# Mutating a minibinder against an Anaerotignum phage protein

The target was a phage protein from Anaerotignum: MNRFIKRNTVRELEILGNTYNVDFGNDEIPFIFQKVADESRNIAGEDDKTILENQKEIFKLAINIIIGNANASEQIFKYDNSAVLHSDVYKFLVDQFTEVMSEQSPYSPNRIK

The starting minibinder was: ERERIREFEREGRRMLDRAARLLEALAEAESPEEAQEIFKAFQDLFRDFEDFISELTEESRDNPRLLRLTLTFQARFFDLFGSFYVEWRR

In silico complex, binder last:
Amino acid sequence: MNRFIKRNTVRELEILGNTYNVDFGNDEIPFIFQKVADESRNIAGEDDKTILENQKEIFKLAINIIIGNANASEQIFKYDNSAVLHSDVYKFLVDQFTEVMSEQSPYSPNRIK
Amino acid sequence: ERERIREFEREGRRMLDRAARLLEALAEAESPEEAQEIFKAFQDLFRDFEDFISELTEESRDNPRLLRLTLTFQARFFDLFGSFYVEWRR
Repeated sequence: MNRFIKRNTVRELEILGNTYNVDFGNDEIPFIFQKVADESRNIAGEDDKTILENQKEIFKLAINIIIGNANASEQIFKYDNSAVLHSDVYKFLVDQFTEVMSEQSPYSPNRIK
Repeated sequence: ERERIREFEREGRRMLDRAARLLEALAEAESPEEAQEIFKAFQDLFRDFEDFISELTEESRDNPRLLRLTLTFQARFFDLFGSFYVEWRR
């Protein structure tokens, strides 16, 4: 069996003791960022606590999709379900995406594809 | 409290305005070299935004109103970031 595997956009990440292989070359990731923004803008709630709980759910879904593992958020937030931690993990994934994007300058061989 | 919140709102809006201007500049870039310079400026702004959000998140741990502001800025900035990436790949 002959296989070609391109590994320069894949990152092996450890998040709170959980290990994932995340492909930041996934074309859907920028649209996930946009979807999170849209949903966060439209959160309805009777009080700040309800709004925070809804915000956490938005992060959980985004994290699962970015990582490519439907169980990732459950594993990551098993012992700490704080809104601050959700925000921090989401920001960490955005940071990793940004790093991969900086490696794909217009003159990078990876862009010639 | 109100004074602190207004201060964060002004800073956040300045960062959003700058991000929007960089997106416009990228769309109008006439050379790969110009586009690369704009991309680097956006990366620097992104780092500044991360520092801003980290500070705001820590101050908002016990302040639900401030936390809402934090999440609003985060959402709006990442929307612009997504748009910037789509434009950069064009």

All structures and outcomes here were predicted by computer, and none was checked by experiment.

1. The first mutant carried F39H/V86I, in the binder's second and third helices. The starting design had no reliable placement on the target, so neither old residue had known partners. The predicted outcome for binding was a large improvement, and this became the parent sequence. His39 lay against target Met101 and Ser102, and Ile86 against target Phe31. Either contact may have helped anchor the binder.

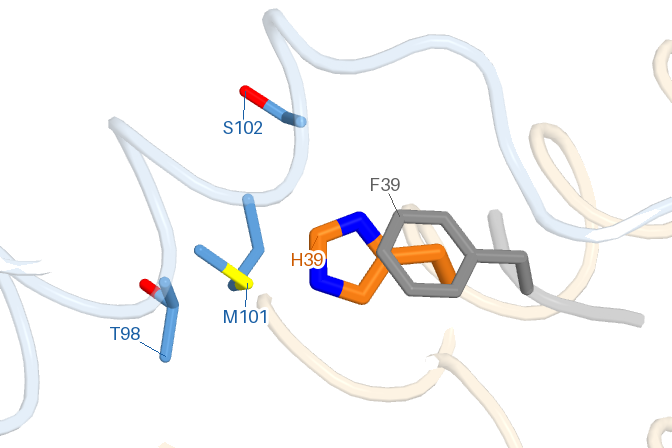
F39H is shown with target Thr98, Met101 and Ser102, with the old side chain gray, the new one orange and target residues blue. Here and below, any dashes link polar atoms that lie close in one sampled model; the discussion ignores those that don't recur across predictions.

2. Y85F removed the hydroxyl from a third-helix tyrosine nestled among target Pro30, Phe97, Thr98 and Met101. Binding was expected to fall sharply, and the mutation was dropped. The binder could no longer be placed with confidence, suggesting that the hydroxyl mattered, although no hydrogen bond to the target explained why.

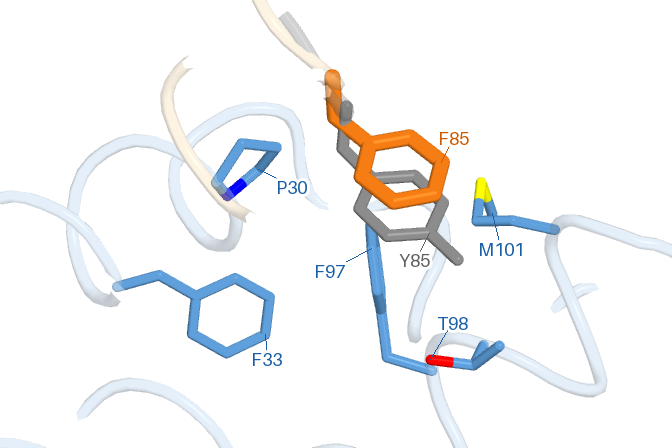
Y85F is shown with target Pro30, Phe97, Thr98 and Met101.

3. W88Y changed a third-helix residue that touched target Met101 and Pro106. Following this mutation, the modelled complex was more stable, and the parent sequence took it up. Tyr88 still met target Met101, which binder Arg89 now reached too. The smaller ring may have let this end of the helix settle better.

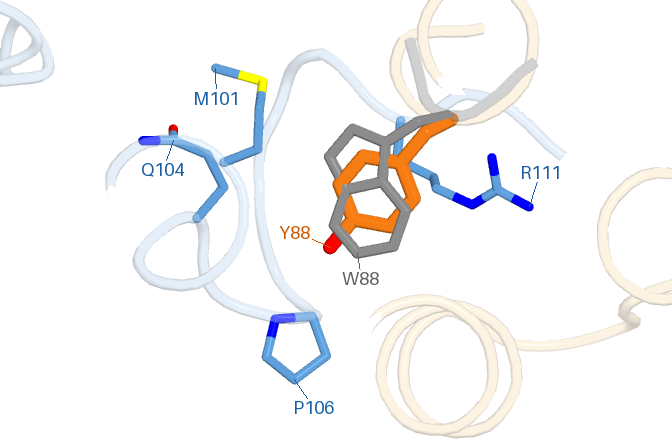
W88Y is shown with target Met101 and Pro106.

4. G82P replaced a third-helix glycine that grazed target Pro30, Phe33 and Gln34. For this mutant, predicted binding deteriorated greatly, so Gly82 stayed. Pro82 met target Phe33, Val94 and Phe97, but the binder shifted, and its Gln36 and His39 lost their partners. Proline lacks a backbone amide hydrogen and probably distorted the helix.

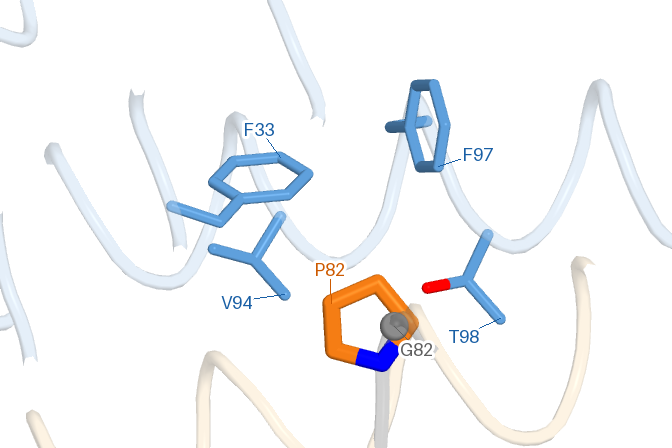
G82P is shown with target Phe33, Val94 and Phe97, with the old binder laid onto the new pose.

5. L26H altered a first-helix leucine that lightly touched target Arg111. The mutation deserved a look because it severely impaired predicted binding, and it was discarded. His26 made no lasting target contact, and distant binder Leu67 lost target Asp48 and Ile51. The leucine may have supported the packing of the binder's own helices.

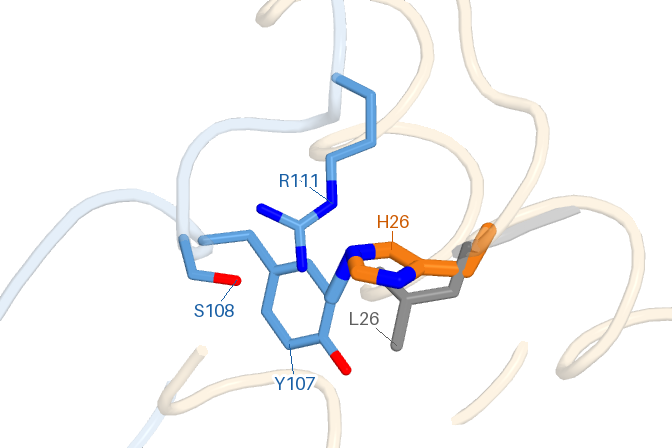
L26H is shown with target Tyr107, Ser108 and Arg111.

6. T57R/F81L/R89M spanned the second and third helices. Thr57 had touched target Val84, and Phe81 target Phe33, Val94 and Thr98. Arg89 had formed a salt bridge with target Asp27 and leaned on Pro30 and Met101. The computed outcome was an improvement in binding, and all three mutations were kept. Arg57 retained target Val84 while adding a hydrogen bond to Ser87 and a salt bridge to Asp88. Leu81 kept target Phe33, and Met89 target Pro30 and Met101. The new polar contacts may have outweighed the losses, but no single mutation could be credited.

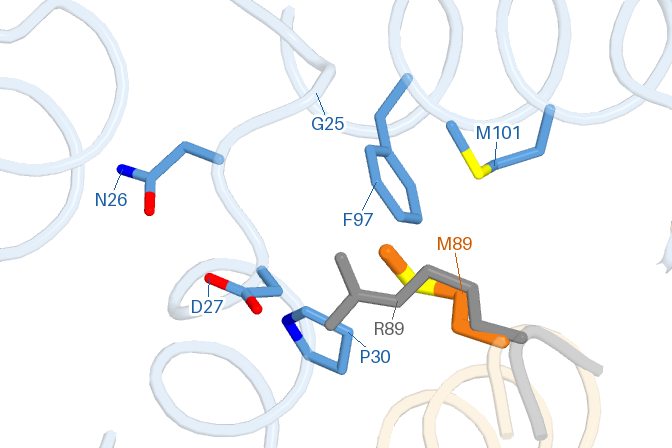
R89M is shown with target Asp27, Pro30 and Met101.

7. L81P replaced the third-helix leucine resting on target Phe33. Binding was expected to fall steeply, and the parent sequence stood. Pro81 met target Phe97 instead, and the binder moved, losing contacts at its Gln36 and His39. As at position 82, proline probably disturbed the helix.

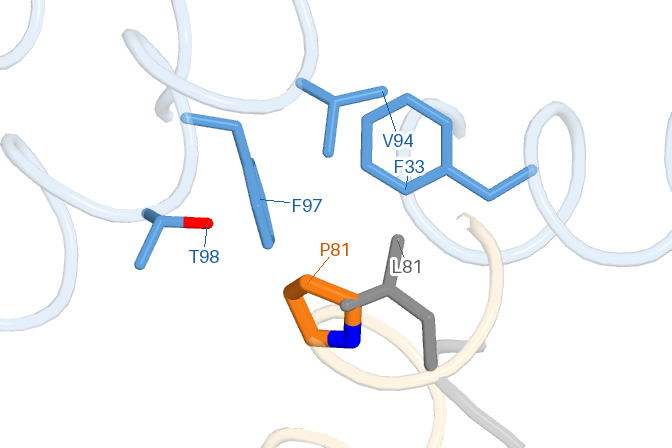
L81P is shown with target Phe33 and Phe97.

8. F46K/Y88E/R90D introduced charged residues. In the second helix, Phe46 had lain against target Val94 and Asp95. Tyr88 had touched target Pro106, and terminal Arg90 had brushed target Ser108, Asn110 and Arg111. The modelled complex was about equally stable, and the mutant was not adopted. The binder sat differently, with Glu88 hydrogen-bonded to target Ser105 and against Tyr107, while its Lys46 and Asp90 had no lasting partners. The new arrangement may have offset the lost packing.

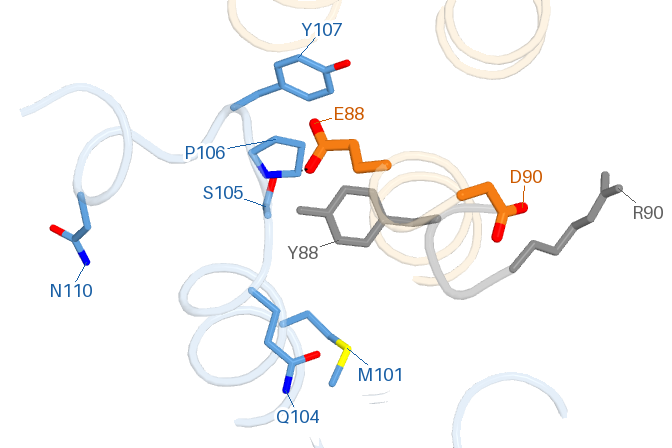
Y88E/R90D is shown with target Ser105, Pro106, Tyr107 and Asn110.

9. P64G/Y85R changed both ends of the third helix, where Pro64 touched target Asp48 and Tyr85 occupied the patch around target Phe97. Predicted binding deteriorated greatly, and neither mutation was kept. No reliable placement remained. Arginine probably suited that largely nonpolar patch poorly, though glycine could also have loosened the helix.

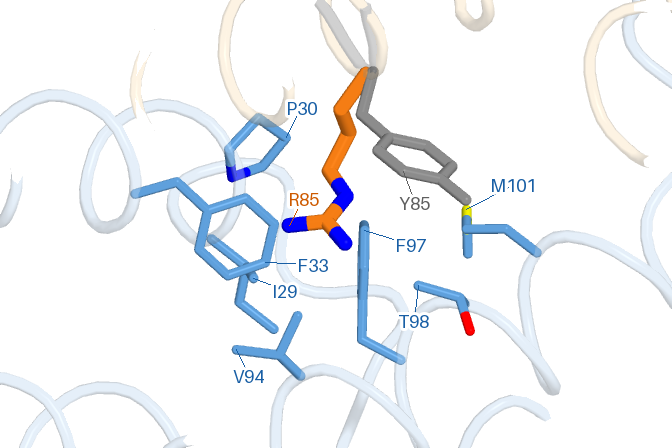
Y85R is shown with target Pro30, Phe97 and Met101, with the mutant laid onto the earlier design's pose.

10. Y85F was tried on the current parent sequence, where Tyr85 still met target Pro30, Phe97, Thr98 and Met101. It was notable for again severely impairing predicted binding, and was rejected. The binder's position became uncertain, so the intervening mutations had apparently not removed its reliance on the hydroxyl.

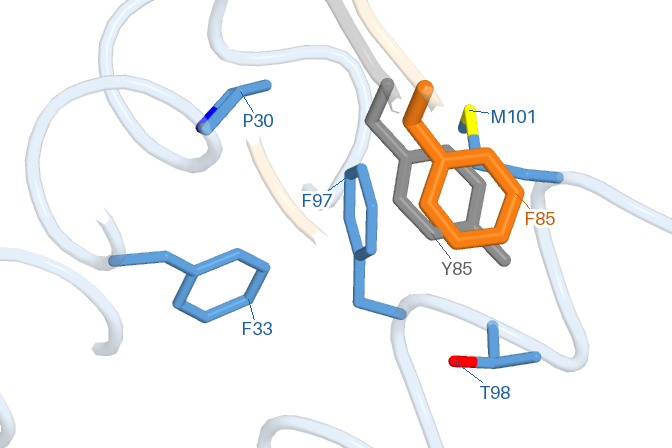
Y85F is shown with target Pro30, Phe33, Phe97 and Met101.

11. H39L replaced the histidine beside target Met101 and Ser102. The predicted outcome was a large decline in binding, so His39 stayed. Leu39 found no steady partner, binder Gln43 lost its packing against target Thr98, and binder Arg47 lost salt bridges to target Asp95 and Glu99. A compact polar ring seemed to help seat this stretch of the second helix.

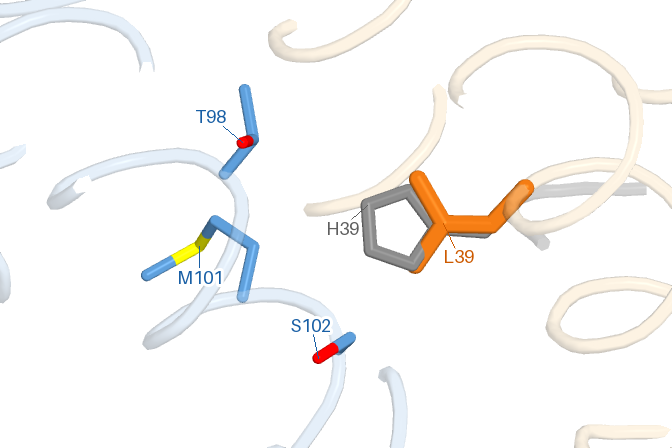
H39L is shown with target Thr98, Met101 and Ser102.

12. Q43E/E50L/S54V ran along the second helix. Gln43 had hydrogen-bonded to the backbone of target Thr98, Glu50 had rested on target Lys91 near Asp95, and binder Ser54 had grazed that lysine. Binding was expected to fall, and the mutant was set aside. Leu50 kept target Lys91, but Glu43 only skimmed the surface and Val54 made no steady contact. Glutamate cannot donate a hydrogen bond as glutamine does, a possible cause that was not tested alone.

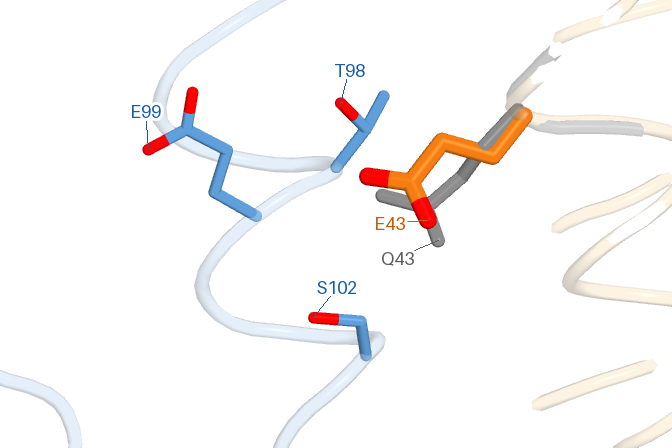
Q43E is shown with target Thr98, Glu99 and Ser102.

13. Y88N replaced the ring lying against target Pro106. Afterwards the modelled complex was far less stable, and Tyr88 was retained. The binder had no dependable placement. Asparagine was perhaps too short either to pack like the rings or to reach the alternative contacts that glutamate found in mutant 8.

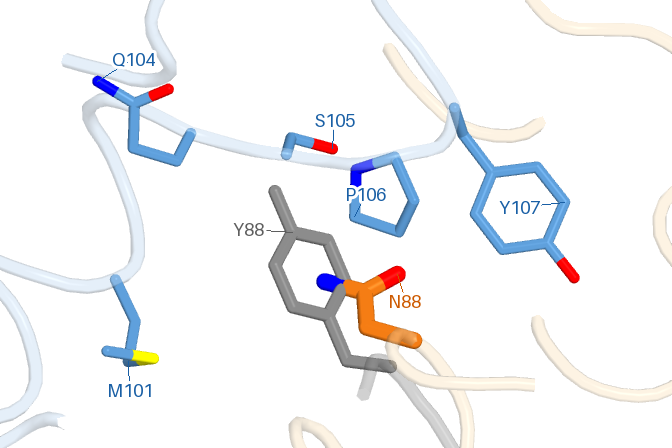
Y88N is shown with target Met101, Ser105 and Pro106.

14. I5L altered a first-helix residue with no lasting target contact. For this mutant, predicted binding improved, and it became the parent sequence. Leu5 had no steady partner either, so contacts did not explain the gain. Leucine favors helices more than isoleucine does and may have steadied the fold.

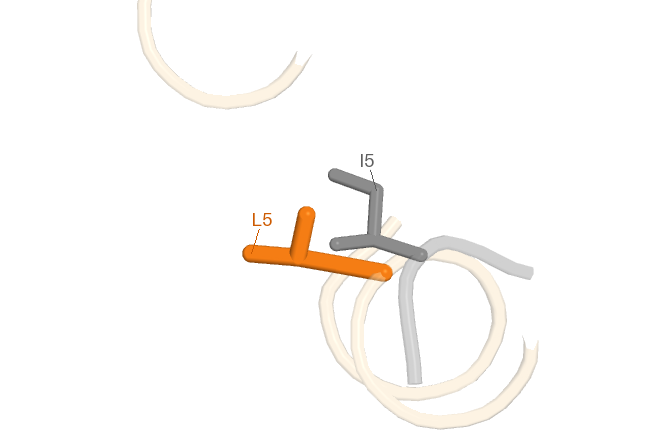
I5L is shown with no target residue near enough to draw.

15. R57D reversed the charge of a second-helix residue hydrogen-bonded to target Ser87. It merited attention because it impaired predicted binding, and it was not kept. Asp57 made no lasting contact, and binder Phe46 and Arg47 lost target Asp95. The short acid probably lacked reach and may have been repelled by target Asp88.

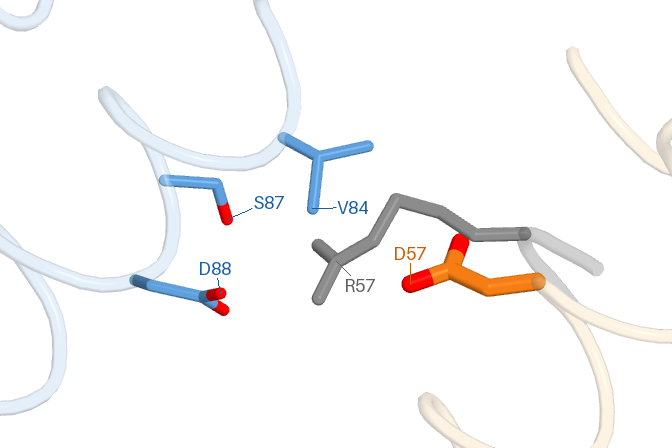
R57D is shown with target Val84, Ser87 and Asp88.

16. E50F replaced the glutamate resting on target Lys91. The computed outcome for binding was an improvement, and the mutation joined the parent sequence. Phe50 covered target Ser87 and Lys91, while binder Arg57 gained packing against target Phe59, Val84 and Ser87. The broad ring probably fitted well along the lysine's hydrocarbon stem.

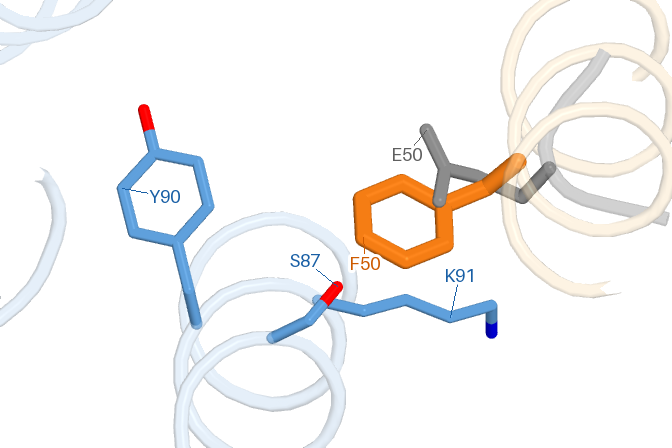
E50F is shown with target Ser87, Tyr90 and Lys91.

17. S54D/L71V/Y85F changed the second and third helices. Ser54 had grazed target Asp88, Leu71 had touched target Ile43 and Ala44, and Tyr85 had occupied its usual patch. Binding was expected to fall sharply, and the parent sequence was retained. Asp54 sat near the like charge of target Asp88, and Val71 met target Ser40 and Ala44. Phe85 kept the tyrosine's partners, but its earlier results suggested that it contributed, perhaps alongside charge repulsion.

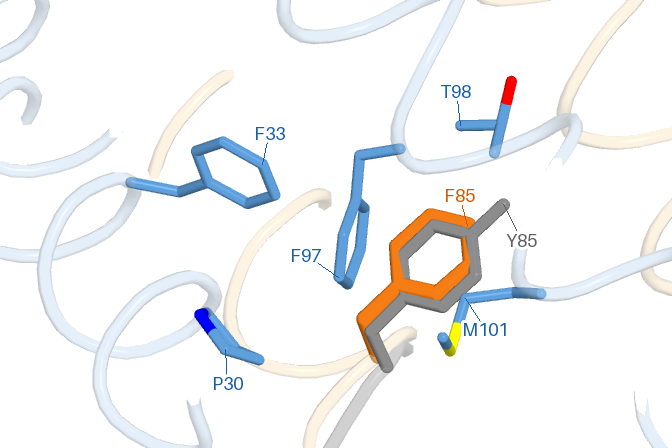
Y85F is shown with target Pro30, Phe97, Thr98 and Met101.

The best design was mutant 16, which carried I5L/F39H/E50F/T57R/F81L/V86I/W88Y/R89M and was predicted to bind far better than the start: ERERLREFEREGRRMLDRAARLLEALAEAESPEEAQEIHKAFQDLFRDFFDFISELREESRDNPRLLRLTLTFQARFFDLLGSFYIEYMR

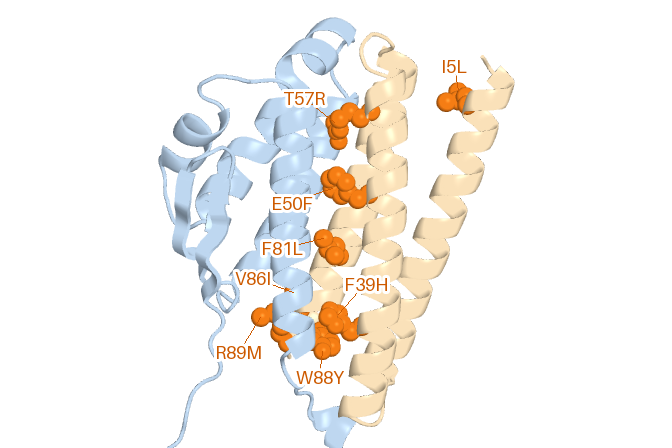
The whole final complex is shown with the target pale blue, the binder pale orange and side chains that differ from the start as orange spheres.

The predictions favored an interface carried by the binder's second and third helices. Around target Met101, they preferred histidine at binder position 39 and tyrosines at 85 and 88. Nearby, nonpolar binder Leu81, Ile86 and Met89 covered target Phe33, Phe31 and Pro30, respectively, though their individual benefits were not isolated.

Along the second helix, the predictions favored phenylalanine at 50, against target Lys91, and a long, positive arginine over aspartate at 57. The best design also kept a hydrogen-bond donor at 43, an aromatic ring at 46, and a positive charge at 47 facing target Asp95 and Glu99. In the first helix, leucine was preferred at 5 and 26 despite little or no target contact.

The predictions argued against proline at binder positions 81 and 82, leucine at 39, asparagine at 88, and even the loss of a single hydroxyl at 85.